# Reading the interface between a minibinder and an AlpA family regulator

A lysine near the N terminus stands out in this binding site, carrying a positive charge close to several hydrophobic side chains. It belongs to the target, an AlpA family phage regulatory protein from Enterobacterales, here paired with an 80-residue minibinder. All structures and effects on binding are a prediction model's presumably reasonable guesses, not measurements.

Target sequence: MAVVDKKSLEYIPNIDRMIREKECRELTTLANRTFWKLEKEGKFPERIKIGATAVTYHLSEMQAWIRGKWN

Starting binder: SRLNRLLDQLLAIAFRLYKEAEPGADPSRDISEVYTFPKDGKRYFIIIFVWRGIQLIWVIEADKKGNVRAVSKEPLLIRN

A model of the two together, with the target as the first chain:
């Protein structure tokens, strides 16, 4: 069983973290219904479903959207 | 979407391996973080579960054809 320092993940080229809806709400300060509506209008990063119940987003896309640079 | 279908497949593998390692745990409850990165024409997913304050990690590889496999059946641990 190998042991790894979690900080070593930060050095992987082009790594991105997938965040869940709670973190999305915290970063954007928007309610779920708001960013879901924006997604339907093509104005928000696409959700990514994990399993039956988990909705995630790419952190890099969310940060770009927050800065007005997501396209 | 294609990505969503791929995630379903890789999570099925990770959930199974986690349940085998921690039979009393709930993978849907315990999953914490997912990282992804491309390398050498493939895509890798790092799946992290939290169990009793310990983080257990599996790496899942997806090839160009959409085939997924765990890089190792044994988890990686995070050292504080």
């Amino acid at each position: 069983m190998a042991v790894v320092d979690k900080k070593s993940l930060e050095y992987i080229p082009n790594i991105d973290r997938m965040i869940r809806e709670k973190e999305c709400r915290e970063l954007t300060t928007l309610a779920n219904r708001t960013f879901w509506k924006l997604e339907k209008e093509g104005k928000f990063p696409e959700r990514i479903k994990i399993g039956a119940t988990a909705v995630t987003y790419h952190l890099s896309e969310m940060q770009a959207w927050i800065r007005g640079k997501w396209n | 979407s294609r990505l969503n279908r791929l995630l379903d497949q890789l999570l099925a593998i990770a959930f199974r391996l986690y349940k085998e390692a921690e039979p009393g745990a709930d993978p849907s409850r315990d999953i914490s973080e997912v990282y992804t990165f491309p390398k050498d024409g493939k895509r890798y997913f790092i799946i992290i579960f939290v169990w009793r304050g310990i983080q257990l990690i599996w790496v899942i590889e997806a090839d160009k054809k959409g085939n997924v496999r765990a890089v190792s059946k044994e988890p990686l641990l995070i050292r504080n």

That lysine, target Lys6, starts in a salt bridge with binder Glu33. The binder's first helix lies against target Ile48, Lys49 and Ile50. Its first strand pairs with the backbone of target Asp16 and Met18, and its fifth strand with that of target Ala2 and Val4. Each design makes one or more swaps in the running best, initially the starting binder.

## 1. Ile48Arg

Binder Ile48, on the second strand, only grazes target Lys6 and Leu9. With arginine in its place, predicted binding is about the same, and the swap is not kept. The new positive charge sits near Lys6, but perhaps both flexible side chains have room to ease the repulsion.

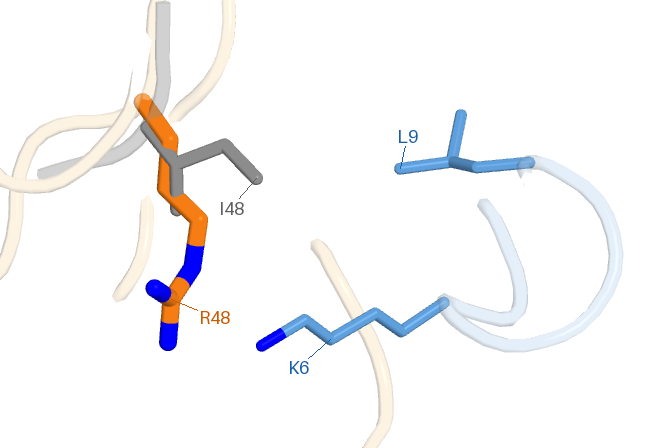
Ile48Arg beside target Lys6 and Leu9, with the old side chain in gray, the new one in orange and target residues in blue. Each close-up shows one of several predicted models, with close polar atoms joined by dashes; the text goes by what most predictions agree on, which may be fewer bonds.

## 2. Glu33Gly and Val34Ser

Both swaps fall on the first strand, where Glu33 bridges to target Lys6 and Val34 meets target Met18 through packing and backbone hydrogen bonding. The modelled interface deteriorates, and the pair is dropped. No reliable pose emerges, so new contacts cannot be read. Lost charge, lost hydrophobic surface or a floppier strand could each contribute.

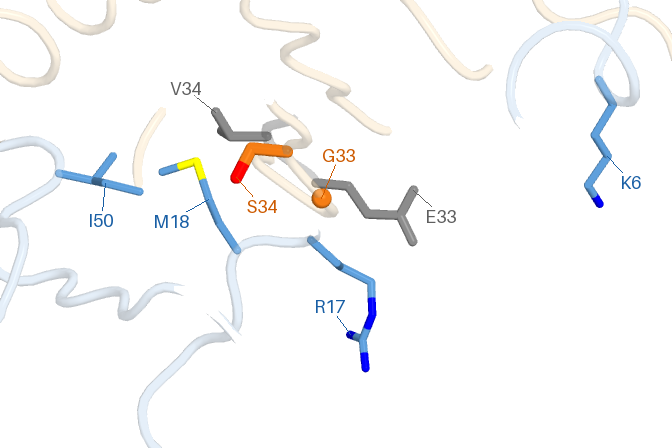
Glu33Gly and Val34Ser with target Lys6, Arg17, Met18 and Ile50.

## 3. Asn4Asp

Asn4, in the first helix, rests against target Ile48 and Lys49 and hydrogen-bonds to the Lys49 backbone. Aspartate leaves predicted binding essentially unchanged, so asparagine stays. The new side chain, which lacks the amide donor, merely brushes both residues, suggesting that the original contacts add little here.

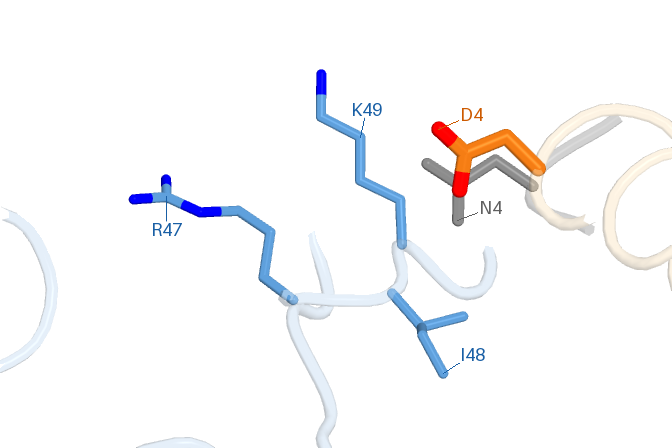
Asn4Asp near target Arg47, Ile48 and Lys49.

## 4. Leu7Lys and Leu11Val

Along the same helix, Leu7 touches target Ile48 and Leu11 touches target Ile50. When they become lysine and valine, the modelled interface holds level, and neither is retained. Lys7 now meets target Lys49 and Val11 meets target Gly51, while binder Arg79 loses its packing against target Val3. The new contacts may roughly compensate for the old.

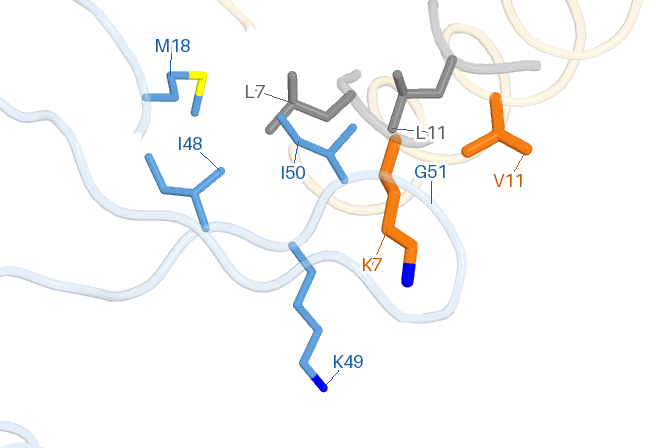
Leu7Lys and Leu11Val with target Met18, Ile48, Lys49, Ile50 and Gly51.

## 5. Trp51His

Histidine replaces Trp51, a second-strand residue with no lasting target contact. Predicted binding hardly moves, and the starting binder remains the running best. Histidine does not engage the target either, which probably explains the indifference.

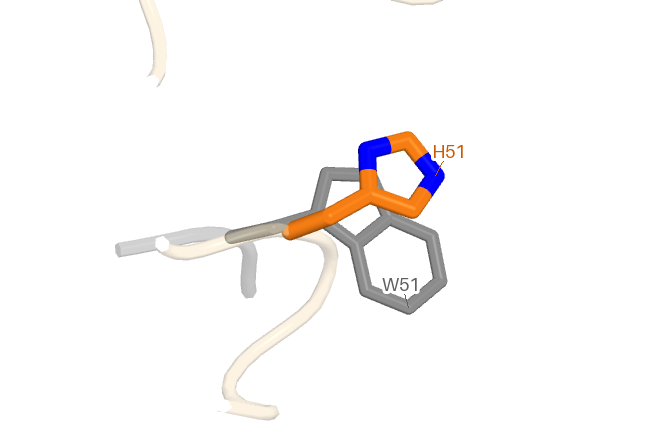
Trp51His, with no target residue close enough to draw.

## 6. Ile31Val

Ile31, in the loop before the first strand, lightly touches target Arg20 and Ile50. On trimming it to valine, the modelled interface improves, and this design becomes the running best. Val31 packs against Ile50 and hydrogen-bonds through its backbone to Arg20. Valine keeps the branched, hydrophobic shape with one carbon fewer, which may let the loop settle closer.

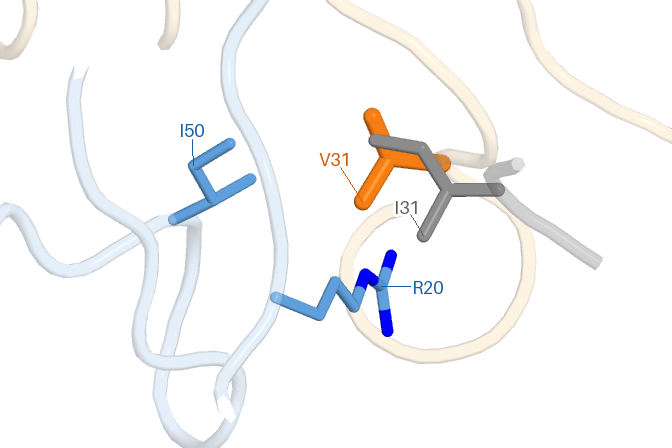
Ile31Val with target Arg20 and Ile50.

## 7. Glu33Asp and Ile57Gly

This design shortens Glu33, the salt-bridge partner of target Lys6, and removes the side chain of third-strand Ile57, which skims target Val4. Predicted binding is stronger, and both swaps join Val31 in the running best.

Asp33 keeps the salt bridge, while Gly57 has no stable target contact. Binder Gln55 gains a hydrogen bond to Lys6, and binder Ile78 now packs against Val4. In exchange, binder Asn4 loses a hydrogen bond to target Glu46, and binder Leu76 leaves target Ala2. The smaller residues may allow a closer fit around Val4 and Lys6, but neither swap can be credited alone.

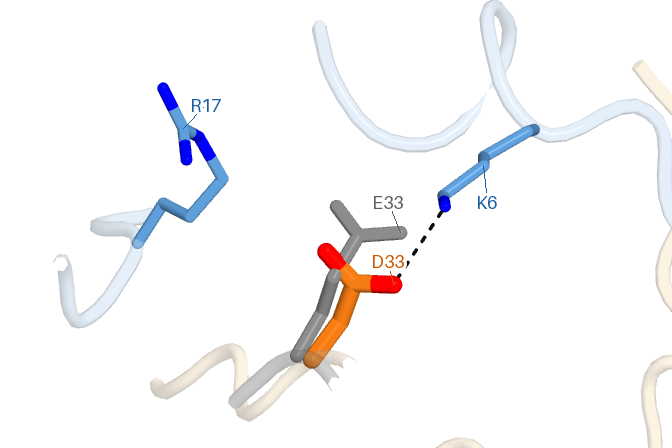
Glu33Asp beside target Lys6 and Arg17.

## 8. Leu77Phe and Ile78Ser

On the fifth strand, Leu77 packs against target Met1 and Val3 and pairs with the backbone of Ala2 and Val4, while Ile78 contacts target Val4 and Lys6. With phenylalanine and serine there, the modelled interface deteriorates sharply, and the design is set aside.

The pose shifts, putting Phe77 against target Val4, Asp5 and Lys6 and leaving Ser78 without a steady partner. Binder Pro75 loses target Met1, and binder Arg79 loses its packing with Val3 and backbone bonding to Val4. Extra bulk at one position, lost hydrophobic surface at the next, or both probably dislodge the strand.

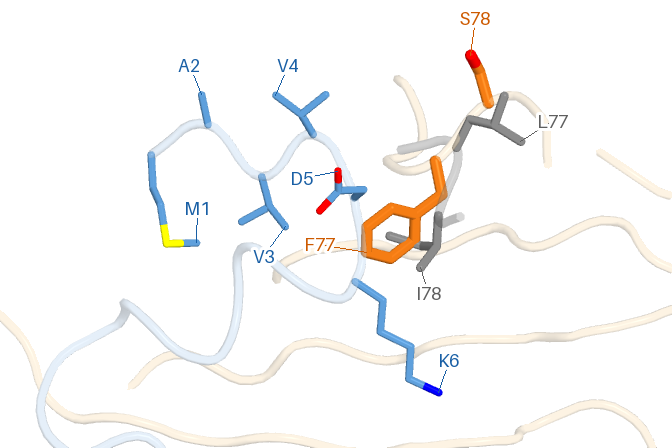
Leu77Phe and Ile78Ser along target Met1 through Lys6.

## 9. Val34Leu

Binder Val34 pairs with the backbone of target Met18 and, in the running best, packs against both Met18 and Ile50. Leucine gives comparable predicted binding and is not adopted. It preserves those contacts, although binder Gln55 loses its bond to target Lys6. The position seems to have room for a somewhat larger hydrophobic group.

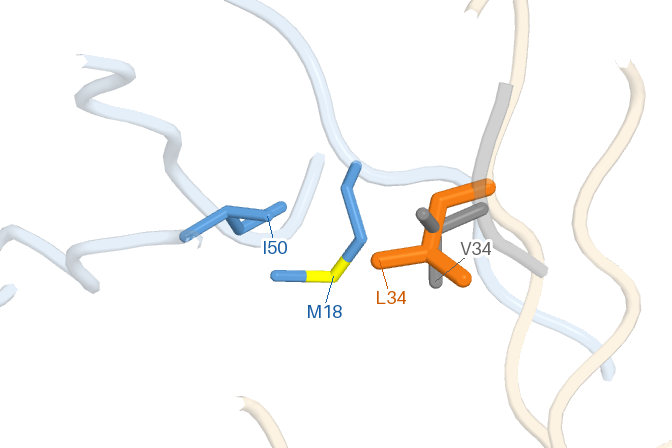
Val34Leu against target Met18 and Ile50.

## 10. Lys42Phe and Trp51His

Second-strand Lys42 and Trp51, neither in steady contact with the target, become phenylalanine and histidine. The modelled interface neither improves nor deteriorates, so the running best stands. The replacements also lack lasting contacts, and an added aromatic ring presumably offers little without a surface to meet.

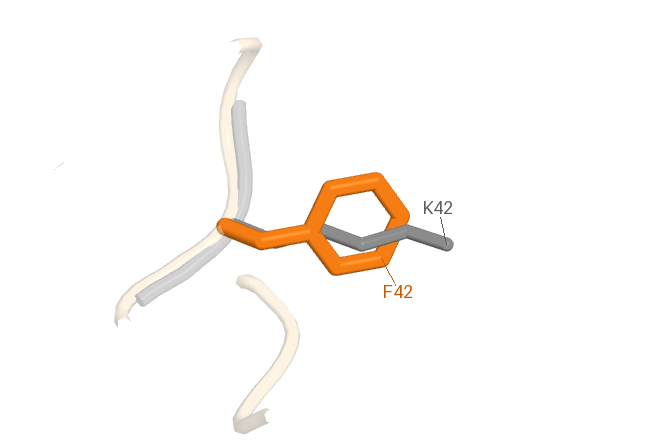
Lys42Phe, with no target residue near enough to show.

## 11. Pro38Trp and Leu76Trp

Tryptophan replaces both first-strand Pro38, which rests on target Asn14, and fifth-strand Leu76, which rests on target Val4. Predicted binding stays about level, and neither swap is carried forward. Trp38 only brushes target Pro13 and Asn14, Trp76 keeps the Val4 contact, and binder Gln55 loses its bond to target Lys6. The large rings apparently find little extra surface to cover.

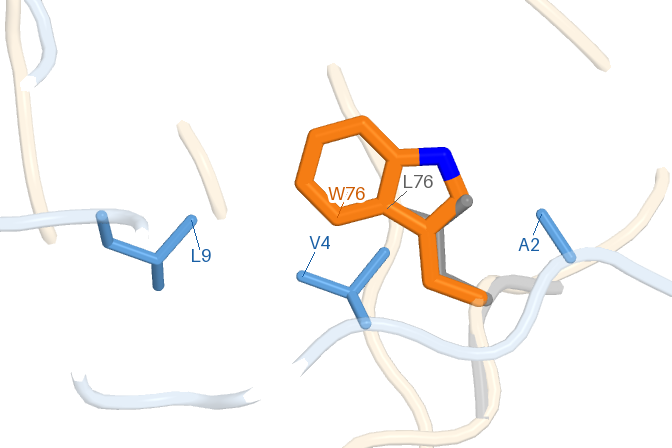
Leu76Trp from the paired swap, with target Ala2, Val4 and Leu9.

## 12. Leu76Trp

Here Leu76, lying against target Val4, becomes tryptophan on its own. There is no appreciable change in predicted binding, and leucine stays. Trp76 again touches Val4, and the bond from binder Gln55 to target Lys6 again disappears. This swap alone is thus enough to remove that bond, which appears dispensable.

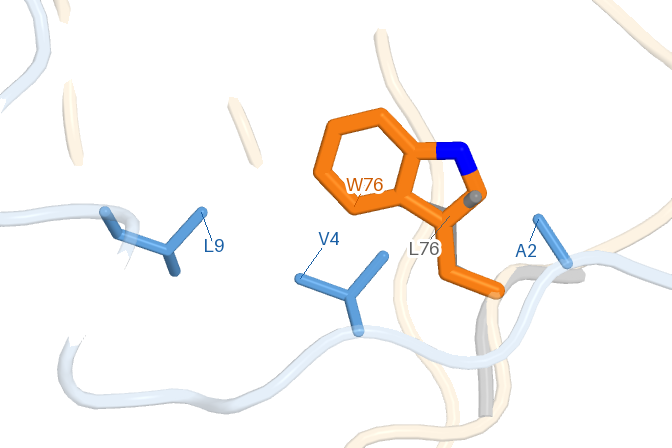
Leu76Trp near target Ala2, Val4 and Leu9.

## 13. Phe37Arg

Phe37, on the first strand, lies against target Ile12 and Ile15. The modelled interface fares about equally with arginine, leaving the running best as it is. Arg37 packs against the same isoleucines. Its hydrocarbon stem can plausibly stand in for the ring, since a long charged residue also offers nonpolar surface.

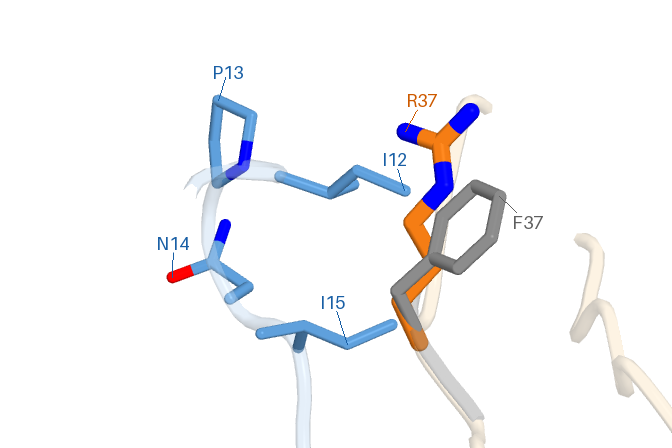
Phe37Arg with target Ile12, Pro13, Asn14 and Ile15.

## 14. Ser1Asp and Arg79Pro

These swaps lie at opposite ends of the binder chain. Ser1 has no consistent target contact, whereas Arg79 packs against target Val3 and pairs with the backbone of Val4 and Lys6. Predicted binding is weaker, and both are discarded.

Asp1 remains unengaged. Pro79 still touches Val3, but the backbone bonds are gone, and binder Ile78 loses Val4. Proline has no amide hydrogen to donate and fits strands poorly, making it the likelier cause, though it is not tested alone.

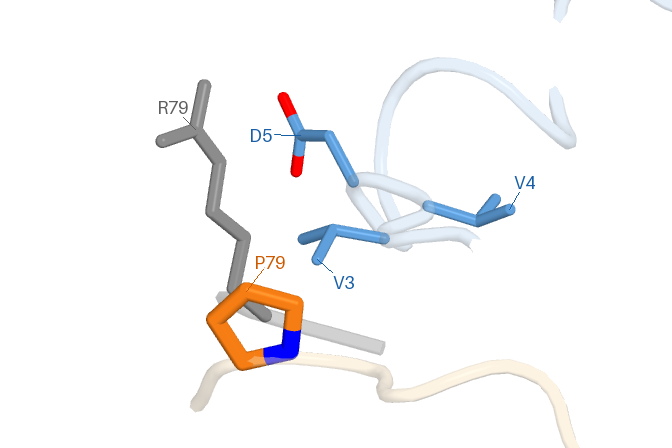
Arg79Pro beside target Val3, Val4 and Asp5.

## 15. Pro38Tyr

Tyrosine takes the place of Pro38, which contacts target Asn14. The modelled interface is about as good as before, so proline remains. Tyr38 finds no steady partner, while elsewhere binder Leu3 picks up target His58. Together with design 11, this suggests that packing against Asn14 matters little.

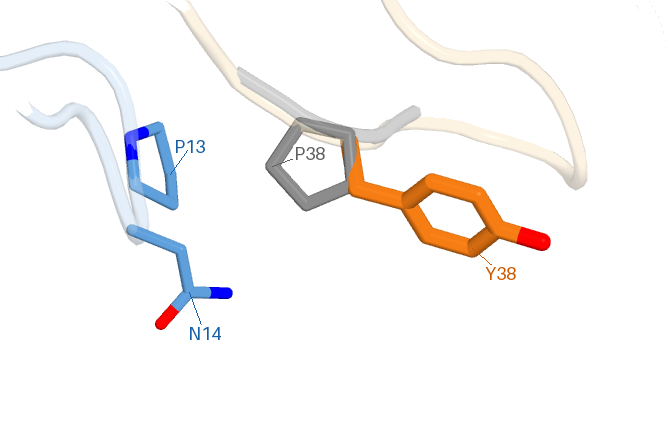
Pro38Tyr near target Pro13 and Asn14.

## 16. Val34Thr and Leu56Met

Val34, backbone-paired to target Met18 and packed against it and Ile50, becomes threonine. Third-strand Leu56, in faint contact with target Met1, becomes methionine. The modelled interface deteriorates, and the running best is retained.

Thr34 keeps its Met18 contacts but loses Ile50, Met56 has no stable contact, and binder Ile78 loses target Val4. A hydroxyl may suit this hydrophobic patch poorly, which would fit the serine and leucine results. However, both polar replacements come with a second swap.

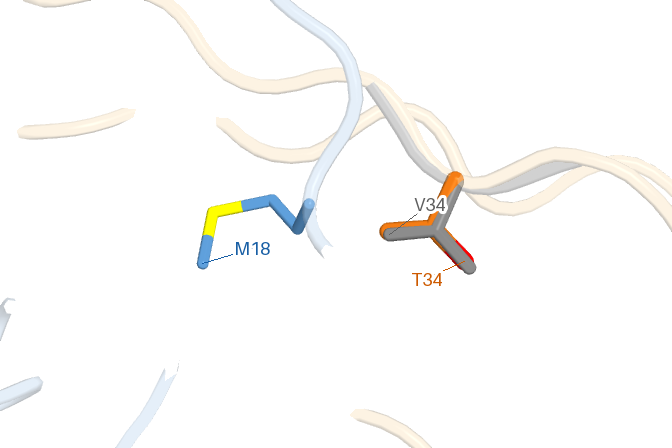
Val34Thr with target Met18, the old binder laid onto the new pose.

## 17. Ile48Glu

Binder Ile48, at the fringe of target Lys6 and Leu9, is swapped for glutamate. Weaker predicted binding follows, so isoleucine stays. Glu48 does form a salt bridge with Lys6, but binder Ile78 loses its packing against target Val4. Since arginine is tolerated here in the starting binder, simple charge matching does not explain the results. Possibly the bridge cannot repay the cost of stripping water from a second acid, with binder Asp33 already serving that lysine.

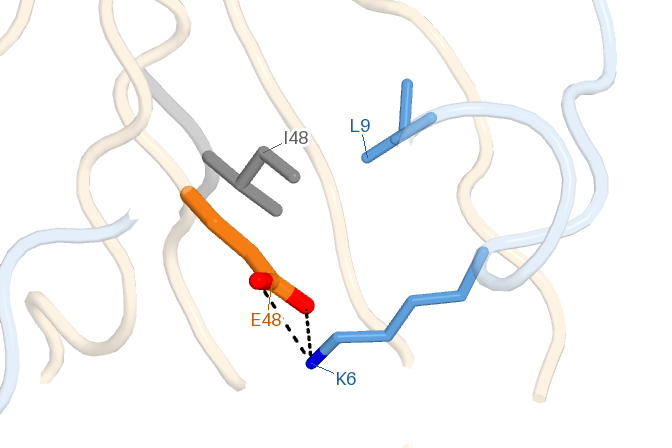
Ile48Glu beside target Lys6 and Leu9.

## 18. Leu7Tyr

Leu7, in the first helix, packs against target Ile48. With tyrosine there, predicted binding is far stronger, and the swap enters the running best.

Tyr7 spans target Met18, Ile48 and His58 and hydrogen-bonds to His58. Binder Leu3 also gains contact with His58, and binder Ser1 and Asn4 gain hydrogen bonds to target Glu46. The ring probably fills space that leucine and lysine leave open, while its hydroxyl suits the histidine, helping to seat the start of the helix.

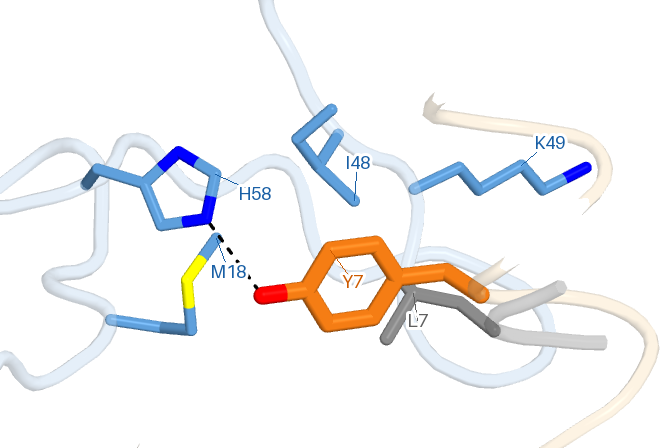
Leu7Tyr among target Met18, Ile48, Lys49 and His58.

## The overall best and what this target wants

The best design carries Leu7Tyr, Ile31Val, Glu33Asp and Ile57Gly, and its predicted binding is far stronger than the starting binder's.

Final binder: SRLNRLYDQLLAIAFRLYKEAEPGADPSRDVSDVYTFPKDGKRYFIIIFVWRGIQLGWVIEADKKGNVRAVSKEPLLIRN

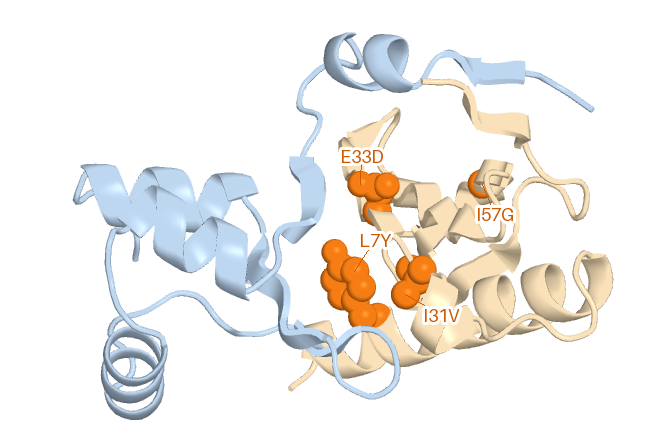
The whole final complex, with the target in pale blue, the binder in pale orange and side chains that differ from the start as orange spheres.

The predictions most clearly favor tyrosine at binder position 7, combining aromatic packing against target Met18 and Ile48 with a hydrogen bond to His58. Near target Ile50, they favor compact valine at binder position 31 and appear to prefer nonpolar valine or leucine at 34. Aspartate at 33, facing target Lys6, is favored in combination with glycine at 57.

The modelled interface also rests on backbone pairing by binder residues 34, 36, 77 and 79. The predictions favor keeping aliphatic Leu77 and Ile78 against the target's N-terminal segment, and a residue at 79 that can donate a backbone hydrogen bond.

They disfavor glutamate at binder position 48, despite its salt bridge. With the caution due to paired swaps, they also disfavor small polar residues at 34, proline at 79, and phenylalanine at 77 combined with serine at 78. Larger rings at 38 and 76, and the swaps tried at 37, 42 and 51, bring no predicted gain. Added bulk seems to pay where it meets a matching target surface and leaves the paired strands in place.